# Fitting an antibody to a bacterial STAS domain

How can an antibody cover a surface where water-avoiding side chains sit among charged and polar ones? Burying hydrocarbon is generally favorable, but burying a charge is costly unless a partner replaces the lost water. This site on a bacterial STAS domain-containing protein poses that problem.

Target sequence: MLKITTLIHTESTTFRLEGRLAGPWVQELERCWVSTVDMRKKHPFSVDLSAVTYVDSEGKDLLKKIHQQGATLVASGCLTSSIVKEITQSVRSGERMKGLDGC

Starting antibody Fv: VH: QVQLVQSGAEVKKPGSSVKVSCKASGYDIFYYFIHWVRQAPGQGLEWMGEIYVVKNKADYNQRFKGRVTITADESTSTAYMELSSLRSEDTAVYYCARPLLLKIGALAIWGQGTLVTVSS VL: DIVMTQTPLSLSVTPGQPASISCRSSQSLLFSDGRSLLHWYLQKPGQSPQLLIYEVSNRFSGVPDRFSGSGSGTDFTLKISRVEAEDVGVYYCMQELQDPYTFGQGTKLEIK

Predicted structure:
């Protein structure tokens, strides 16, 4: 089960995710993202992963595509920080995120 | 490598239509906009419109909206621009282009251009 | 439509000397997130346009650091610190703030 909350601000849009980004919920996030680009294409957007408990391989692939399009991925736990590091390493040259080793 | 490869030059009569293709390689066109820009001989650049491929949603410069149709076929990674009711002033090089990112519409990747000549 | 006006329309420069191109828009290009949606392209003779600078001052990948952009509101400038033979072509500014997206008339750069 995944809850997707869309937070629309004048300057930006944030997708707050809670639960498991897996199975049919990956397709639901994609639909939300595409719809938001259609309505607010020039606005910066971010994906808040702080309350995500699990991400499957398709969920990681979608997050990578979203990040490659310029979205900020926000994390605050060991799991989600590891996922963000994995995704941002494929876009950035090799810098480690602080805090992953503390888990 | 990311590329946009366009169809070859065309010679058309006034009143006819032309359809230019733009084949993408090296990336997934599904999540990108594709833009069309034309340039008459010795003139500047003119934006014609864009398509958001995943939504199959095109937006047009109103100067062309009655005559231009922009489409895409994700399965063949190809975008198309069709211009109808051709006039001599439509003689131009037609470019397809891809923006840098969804939110950054700066046109980073350009096709090689397709010359369309309209003459009687 | 937002009108984009470039000056000069033609520029002849001795190799190694600086060049400056102005672009003025008929209205502010400031977007709600604080970015100015102004981009610069170079079209070399016989080639497609190529991106130089996006969002006023960001050099696109592979663009030499002798190219720089500045400006805000309605007034923007592209500078080349030391012109080289490969810089010959027509320079265009473009606004992306509102449809239809529009280009300046172009500035032709030649080597003297």
């Amino acid at each position: 089960m995944l809850k997707i909350t869309t937070l629309i601000h004048t300057e930006s849009t944030t997708f707050r995710l809670e639960g498991r980004l897996a199975g049919p919920w990956v397709q639901e996030l994609e639909r939300c993202w595409v719809s938001t680009v259609d309505m607010r294409k020039k606005h910066p957007f971010s994906v808040d992963l702080s309350a995500v408990t699990y991400v499957d391989s398709e969920g990681k692939d979608l997050l990578k595509k979203i990040h490659q399009q310029g979205a900020t991925l926000v994390a605050s736990g060991c799991l989600t920080s590891s996922i963000v590091k994995e995704i941002t390493q494929s876009v950035r040259s090799g810098e480690r995120m602080k805090g992953l080793d503390g888990c | 490598q990311v590329q946009l490869v366009q169809s070859g030059a065309e010679v058309k009569k006034p009143g006819s239509s032309v359809k230019v293709s733009c084949k993408a390689s090296g990336y997934d066109i599904f999540y990108y906009f594709i833009h069309w820009v034309r340039q008459a001989p010795g003139q500047g650049l003119e934006w014609m419109g864009e398509i958001y491929v995943v939504k199959n949603k095109a937006d047009y410069n109103q100067r062309f909206k009655g005559r231009v149709t922009i489409t895409a076929d994700e399965s063949t990674s190809t975008a198309y621009m069709e211009l109808s009711s051709l006039r001599s002033e439509d003689t131009a090089v037609y470019y397809c282009a891809r923006p840098l990112l969804l939110k950054i519409g700066a046109l980073a990747i350009w096709g090689q251009g397709t010359l369309v000549t309209v003459s009687s | 439509d937002i009108v984009m006006t470039q000056t000069p329309l033609s520029l002849s420069v001795t190799p190694g000397q600086p060049a400056s191109i102005s672009c003025r828009s008929s209205q502010s290009l400031l977007f709600s997130d604080g970015r100015s949606l102004l981009h610069w392209y170079l079209q070399k003779p016989g080639q497609s346009p190529q991106l130089l600078i996006y969002e006023v001052s960001n050099r696109f990948s592979g663009v030499p650091d002798r190219f720089s952009g500045s400006g805000s509101g309605t007034d923007f400038t592209l500078k080349i610190s030391r012109v080289e033979a490969e810089d010959v072509g027509v320079y265009y500014c473009m606004q992306e703030l509102q449809d239809p997206y529009t280009f300046g008339q172009g500035t032709k750069l030649e080597i003297k």

All structures and binding outcomes here are computer predictions, not measurements. The prefixes H: and L: mark the antibody's heavy and light chains, each numbered sequentially, and target residues have no prefix. Each step makes one mutation in the parent, the best design so far.

## Step 1: H:Y52A

What happens when H:Tyr52, in CDR-H2, shrinks to alanine?

Result: Predicted binding is much weaker. The tyrosine lies against Val34, Val37 and Asp38 on a target helix, whereas the variant cannot be placed reliably. A methyl group probably leaves too much of this patch uncovered.

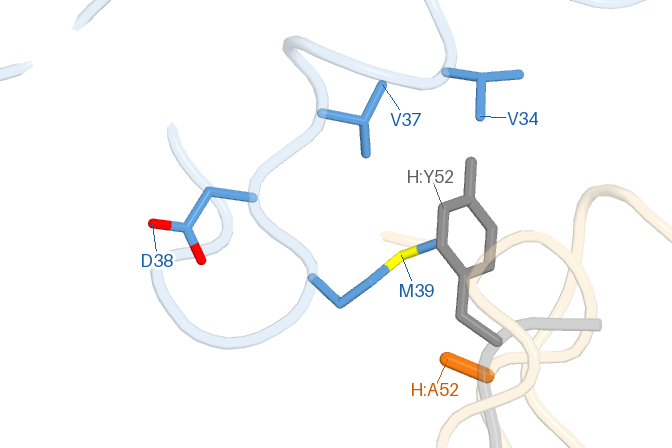
H:Y52A near Val34, Val37 and Asp38, with the old side chain gray, the new one orange and target residues blue. Throughout, dashed lines are the polar contacts of just the one model drawn; the text counts only contacts that most of the models share.

## Step 2: L:E96D

Does it matter if L:Glu96, in CDR-L3, shortens to aspartate?

Result: Predicted affinity is higher, and this variant becomes the parent. Both residues touch Lys42 and hydrogen-bond to it through their backbone, but aspartate adds a salt bridge, while L:Leu37 loses contact with that lysine. The shorter chain apparently positions the charge better.

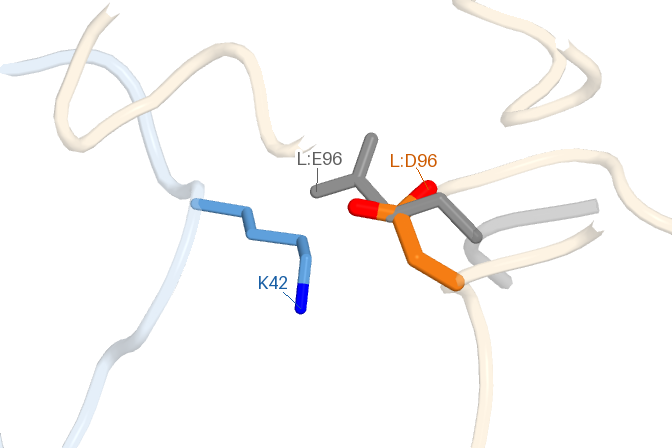
L:E96D beside Lys42.

## Step 3: H:L102N

How does asparagine fare in place of H:Leu102, in CDR-H3?

Result: It underperforms badly in silico. Leucine nestles against Trp33, Val37 and Gln69, with a backbone hydrogen bond to Gln69. No dependable complex emerges with asparagine, whose similarly sized but polar side chain probably suits this greasy patch poorly.

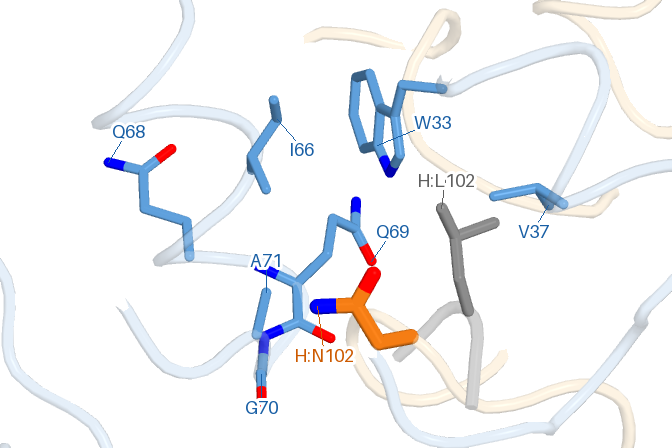
H:L102N overlaid on the parent's pose, near Trp33, Val37 and Gln69.

## Step 4: H:F33E

What if H:Phe33, in CDR-H1, becomes glutamate?

Result: Predicted affinity is far lower. The ring rests against Lys41, and the variant has no convincing bound arrangement. Although an acid could pair with lysine, H:Glu50 already does so, and the ring may serve to cover the lysine's hydrocarbon stem.

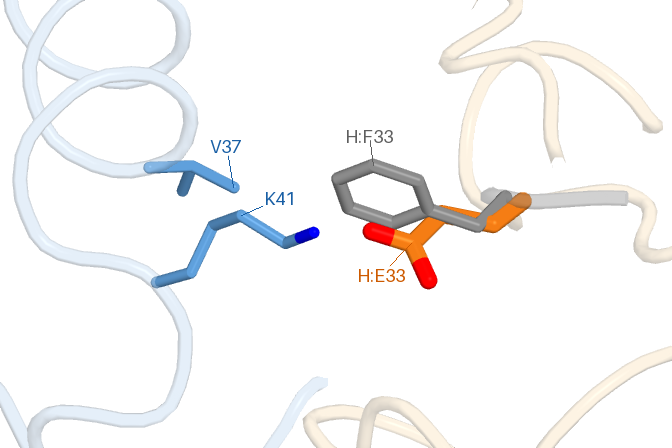
H:F33E overlaid on the parent's pose, near Val37 and Lys41.

## Step 5: H:K103W

What does tryptophan do in place of H:Lys103, in CDR-H3?

Result: Predicted binding is weaker. Lysine touches Lys42 and hydrogen-bonds to the Gly70 backbone. Tryptophan gives up that bond and spreads across Lys42, His43, Pro44, Gln69, Gly70 and Ala71, while H:Leu102 loses its backbone bond to Gln69. The broader contact seemingly fails to repay those losses.

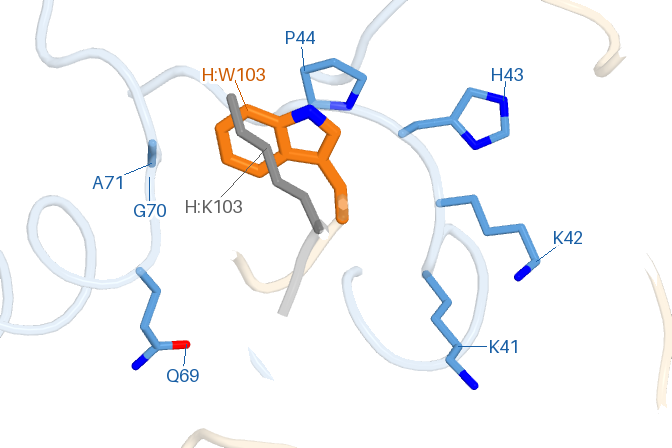
H:K103W among Lys42, His43, Pro44, Gln69 and Gly70.

## Step 6: H:Y52V

Can valine stand in for H:Tyr52?

Result: Valine underperforms the parent in silico. Tyrosine reaches Val34 and Val37, but valine reaches only Val37, and H:Leu102 loses touch with Trp33. The penalty is milder than with alanine, suggesting that hydrophobic bulk helps here.

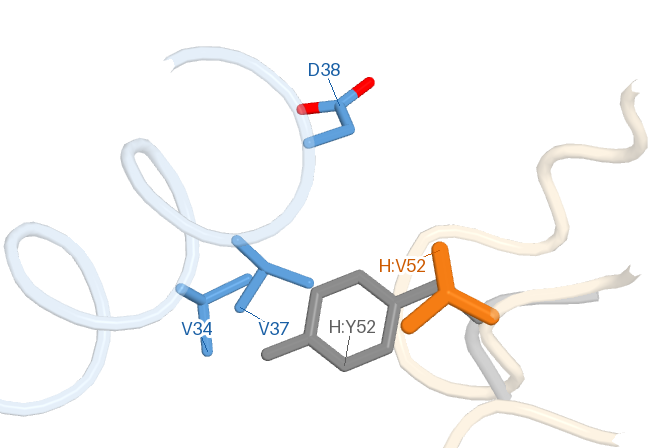
H:Y52V facing Val34, Val37 and Asp38.

## Step 7: H:Y32P

What follows when proline replaces H:Tyr32, in CDR-H1?

Result: Predicted binding is far weaker. Proline still touches Gln69, but neighboring H:Tyr31 loses its contacts with Glu30 and Trp33, including the hydrogen bond to Glu30. Proline's constrained backbone may reshape the loop, at a cost that new contacts elsewhere do not offset.

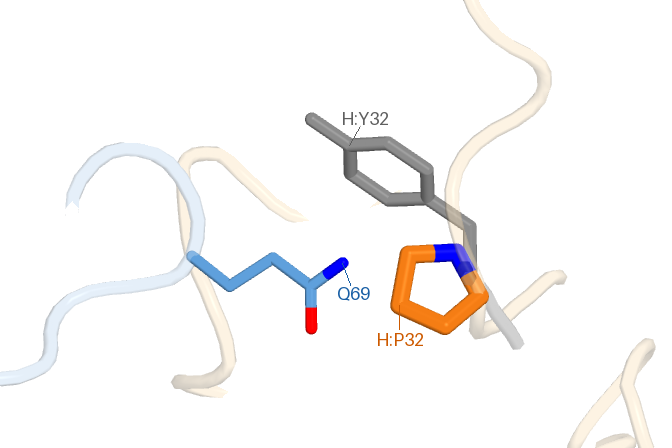
H:Y32P beside Gln69.

## Step 8: L:F31R

How does arginine compare with L:Phe31, in CDR-L1?

Result: The mutation gives much lower predicted affinity. Phenylalanine leans on Lys42 and His43, whereas the arginine variant finds no trustworthy placement. Repulsion from this lysine-bearing target loop is a plausible cause.

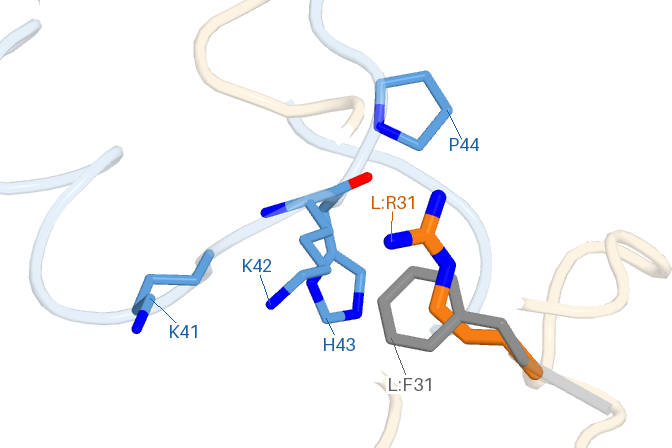
L:F31R overlaid on the parent's pose, near Lys41, Lys42 and His43.

## Step 9: H:Y52F

What if H:Tyr52 sheds its hydroxyl to become phenylalanine?

Result: The variant outperforms the parent in silico and replaces it. Both rings contact Val34 and Val37, so the contacts do not explain the gain. A ring without a polar group may be easier to bury against valines.

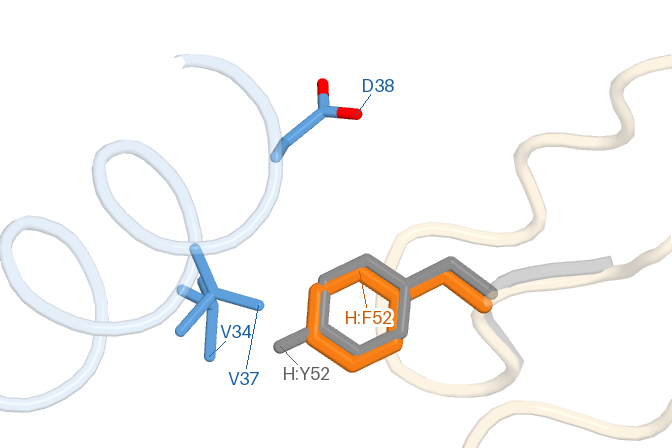
H:Y52F facing Val34, Val37 and Asp38.

## Step 10: H:Y31F

How does the same swap play out at H:Tyr31, in CDR-H1?

Result: Predicted binding is much weaker. Phenylalanine still touches Glu30, Trp33 and Lys65, but loses the hydrogen bond to Glu30 and the contact with Val34. This hydroxyl has a charged partner, which probably makes it worth keeping.

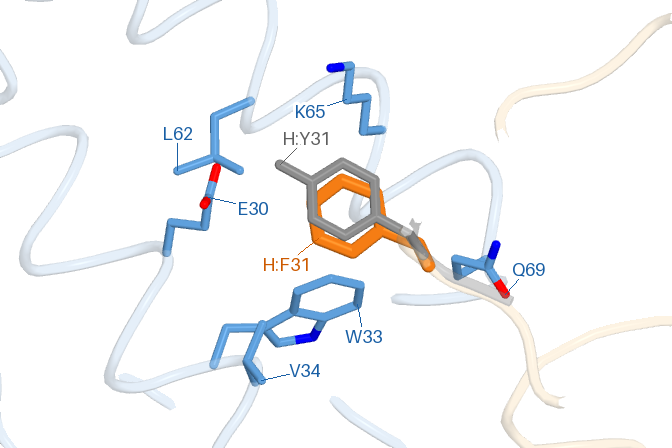
H:Y31F among Glu30, Trp33, Val34 and Lys65.

## Step 11: L:R35I

What is the effect of isoleucine at L:Arg35, in CDR-L1?

Result: Predicted affinity is far lower. Arginine hydrogen-bonds to the Lys42 backbone, and the variant's binding geometry is uncertain. Isoleucine's side chain lacks both the reach and the donor groups for that bond, a likely reason for the drop.

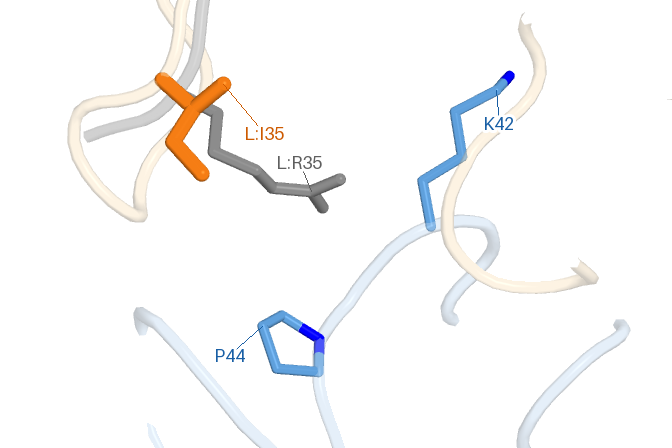
L:R35I overlaid on the parent's pose, near Lys42 and Pro44.

## Step 12: H:V54Y

What happens when H:Val54, in CDR-H2, grows to tyrosine?

Result: The variant underperforms by a wide margin in silico. Tyrosine keeps the Val34 contact and adds a hydrogen bond to Glu30, but H:Lys55 no longer lies against Val34 and Asp38. The large ring may crowd its neighbor.

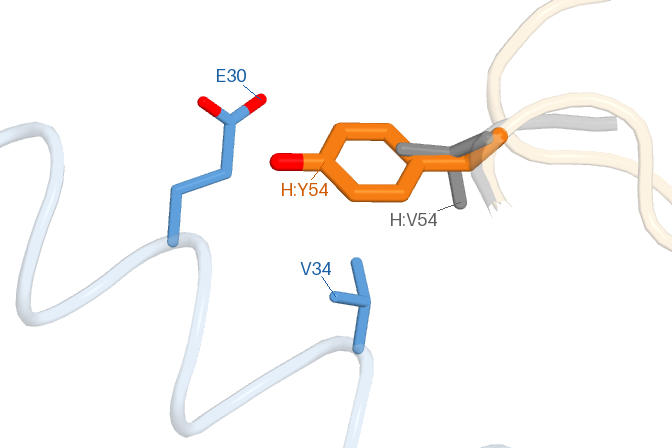
H:V54Y beside Glu30 and Val34.

## Step 13: H:K55Y

How does tyrosine fare next door, at H:Lys55?

Result: Predicted affinity is lower. Tyrosine retains contact with Val34 and Asp38 and adds Ser35, but forfeits the lysine's salt bridge to Asp38. Charge pairing seems more valuable here than extra surface.

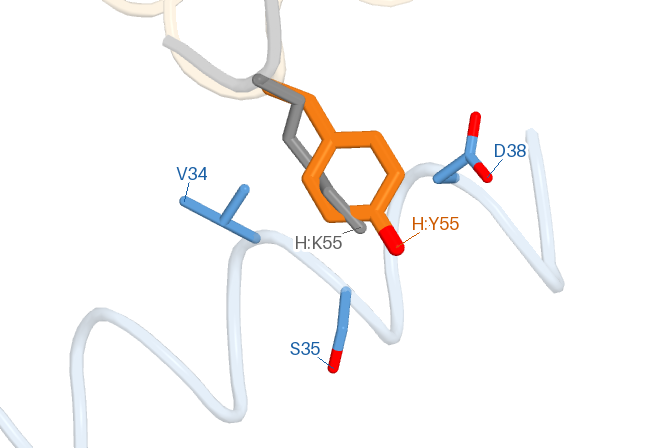
H:K55Y near Val34, Ser35 and Asp38.

## Step 14: H:L101N

What if H:Leu101, in CDR-H3, becomes asparagine?

Result: Predicted binding is stronger, and the mutation is carried forward. Either residue touches Gln69. H:Lys103 gains a backbone-to-backbone hydrogen bond with Gln69 and leaves Lys42, while H:Tyr31 loses its backbone bond to Gln69. Asparagine may let the loop settle more favorably, though these mixed changes leave the cause unclear.

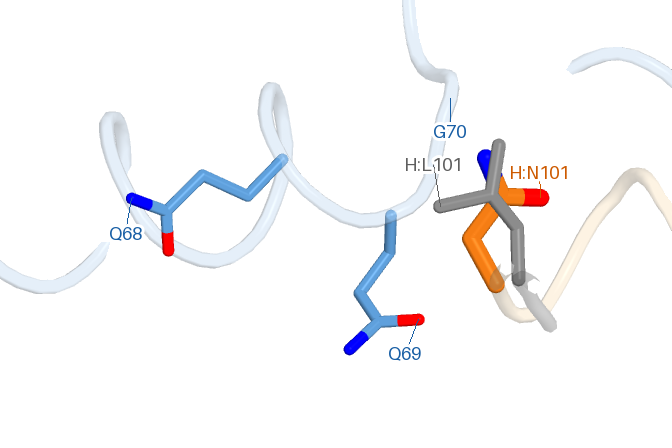
H:L101N near Gln68, Gln69 and Gly70.

## Step 15: H:L102W

How does tryptophan compare with H:Leu102?

Result: It gives far weaker predicted binding. Tryptophan keeps leucine's contacts, adding Val34 and another hydrogen bond to Gln69. However, H:Tyr31 and H:Phe52 lose Val34, and H:Lys55 stops resting against Asp38, suggesting that the bulk displaces well-seated neighbors.

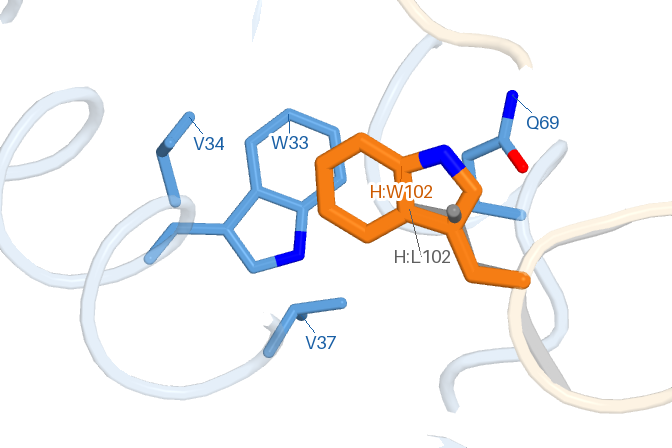
H:L102W among Trp33, Val34, Val37 and Gln69.

## Step 16: H:Y31L

Can leucine take the place of H:Tyr31?

Result: Leucine underperforms in silico. It keeps Trp33 and Lys65 and gains a backbone bond to Gln69, but loses Glu30 and Val34; the salt bridge from H:Asp59 to Lys41 also goes. The missing hydroxyl is again a likely cause, though why leucine suffers less than phenylalanine is unclear.

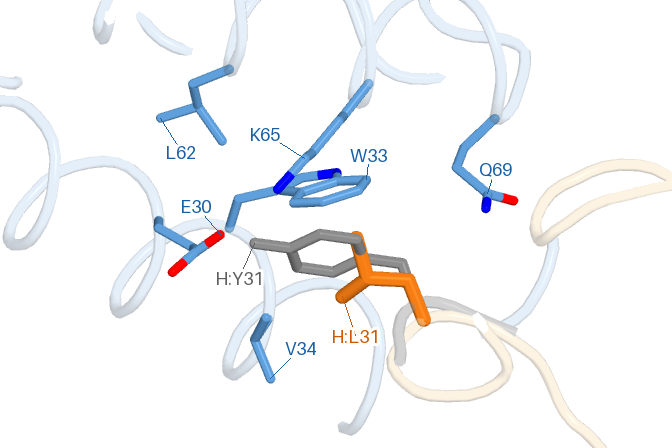
H:Y31L among Glu30, Trp33, Lys65 and Gln69.

## Step 17: L:F31P

What does proline do in place of L:Phe31?

Result: Predicted affinity is essentially unchanged, and the parent stays. The ring's contacts with Lys42 and His43 vanish, and proline makes no lasting contact of its own. L:Ser32 also loses its hydrogen bond to His43. These interactions appear dispensable, so arginine's penalty probably reflects what it introduces.

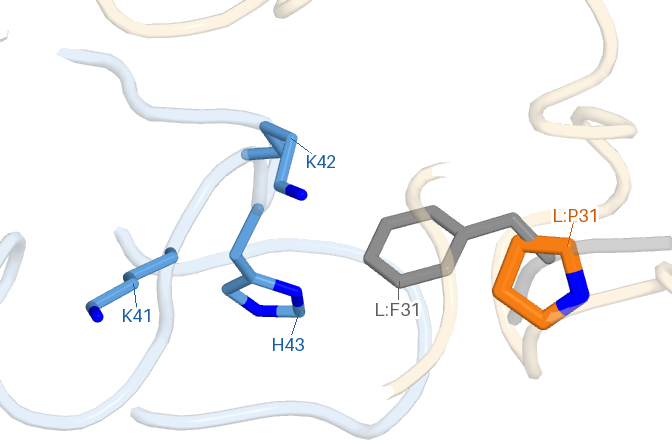
L:F31P near Lys41, Lys42 and His43.

## The design with L:E96D, H:Y52F and H:L101N

The best design carries these three mutations, and its predicted binding is far stronger than the starting antibody's, with a confidently modelled interface.

Final sequence: VH: QVQLVQSGAEVKKPGSSVKVSCKASGYDIFYYFIHWVRQAPGQGLEWMGEIFVVKNKADYNQRFKGRVTITADESTSTAYMELSSLRSEDTAVYYCARPLNLKIGALAIWGQGTLVTVSS VL: DIVMTQTPLSLSVTPGQPASISCRSSQSLLFSDGRSLLHWYLQKPGQSPQLLIYEVSNRFSGVPDRFSGSGSGTDFTLKISRVEAEDVGVYYCMQDLQDPYTFGQGTKLEIK

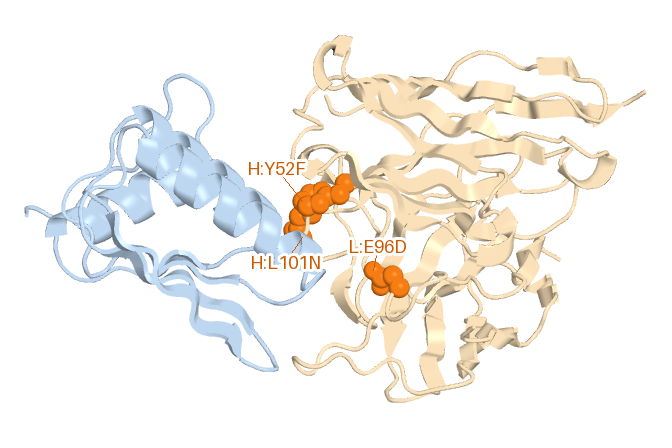
The final complex, with the target pale blue, the antibody pale orange and the mutated side chains as orange spheres.

## What this target wants

Against Trp33, Val34 and Val37, the predictions favor hydrophobic side chains of fitting size: aromatic H:Phe52, medium H:Leu102 and small H:Val54. Beside them, H:Tyr31 offers its hydroxyl to Glu30, and polar H:Asn101 is preferred to leucine near Gln69.

Around the charged residues, they favor L:Asp96 paired with Lys42, L:Arg35 reaching that lysine's backbone, H:Phe33 alongside Lys41, and H:Lys55 near Asp38. Salt bridges from H:Glu50 and H:Asp59 to Lys41, and from H:Lys57 to Asp38, also appear, although no mutation tests them.

The predictions disfavor proline at H:32, arginine at L:31, polar replacements for H:Phe33 or H:Leu102, and large rings at H:54, H:55, H:102 or H:103. Each of those rings adds contacts yet lowers predicted affinity, so weigh what a mutation displaces as carefully as what it gains.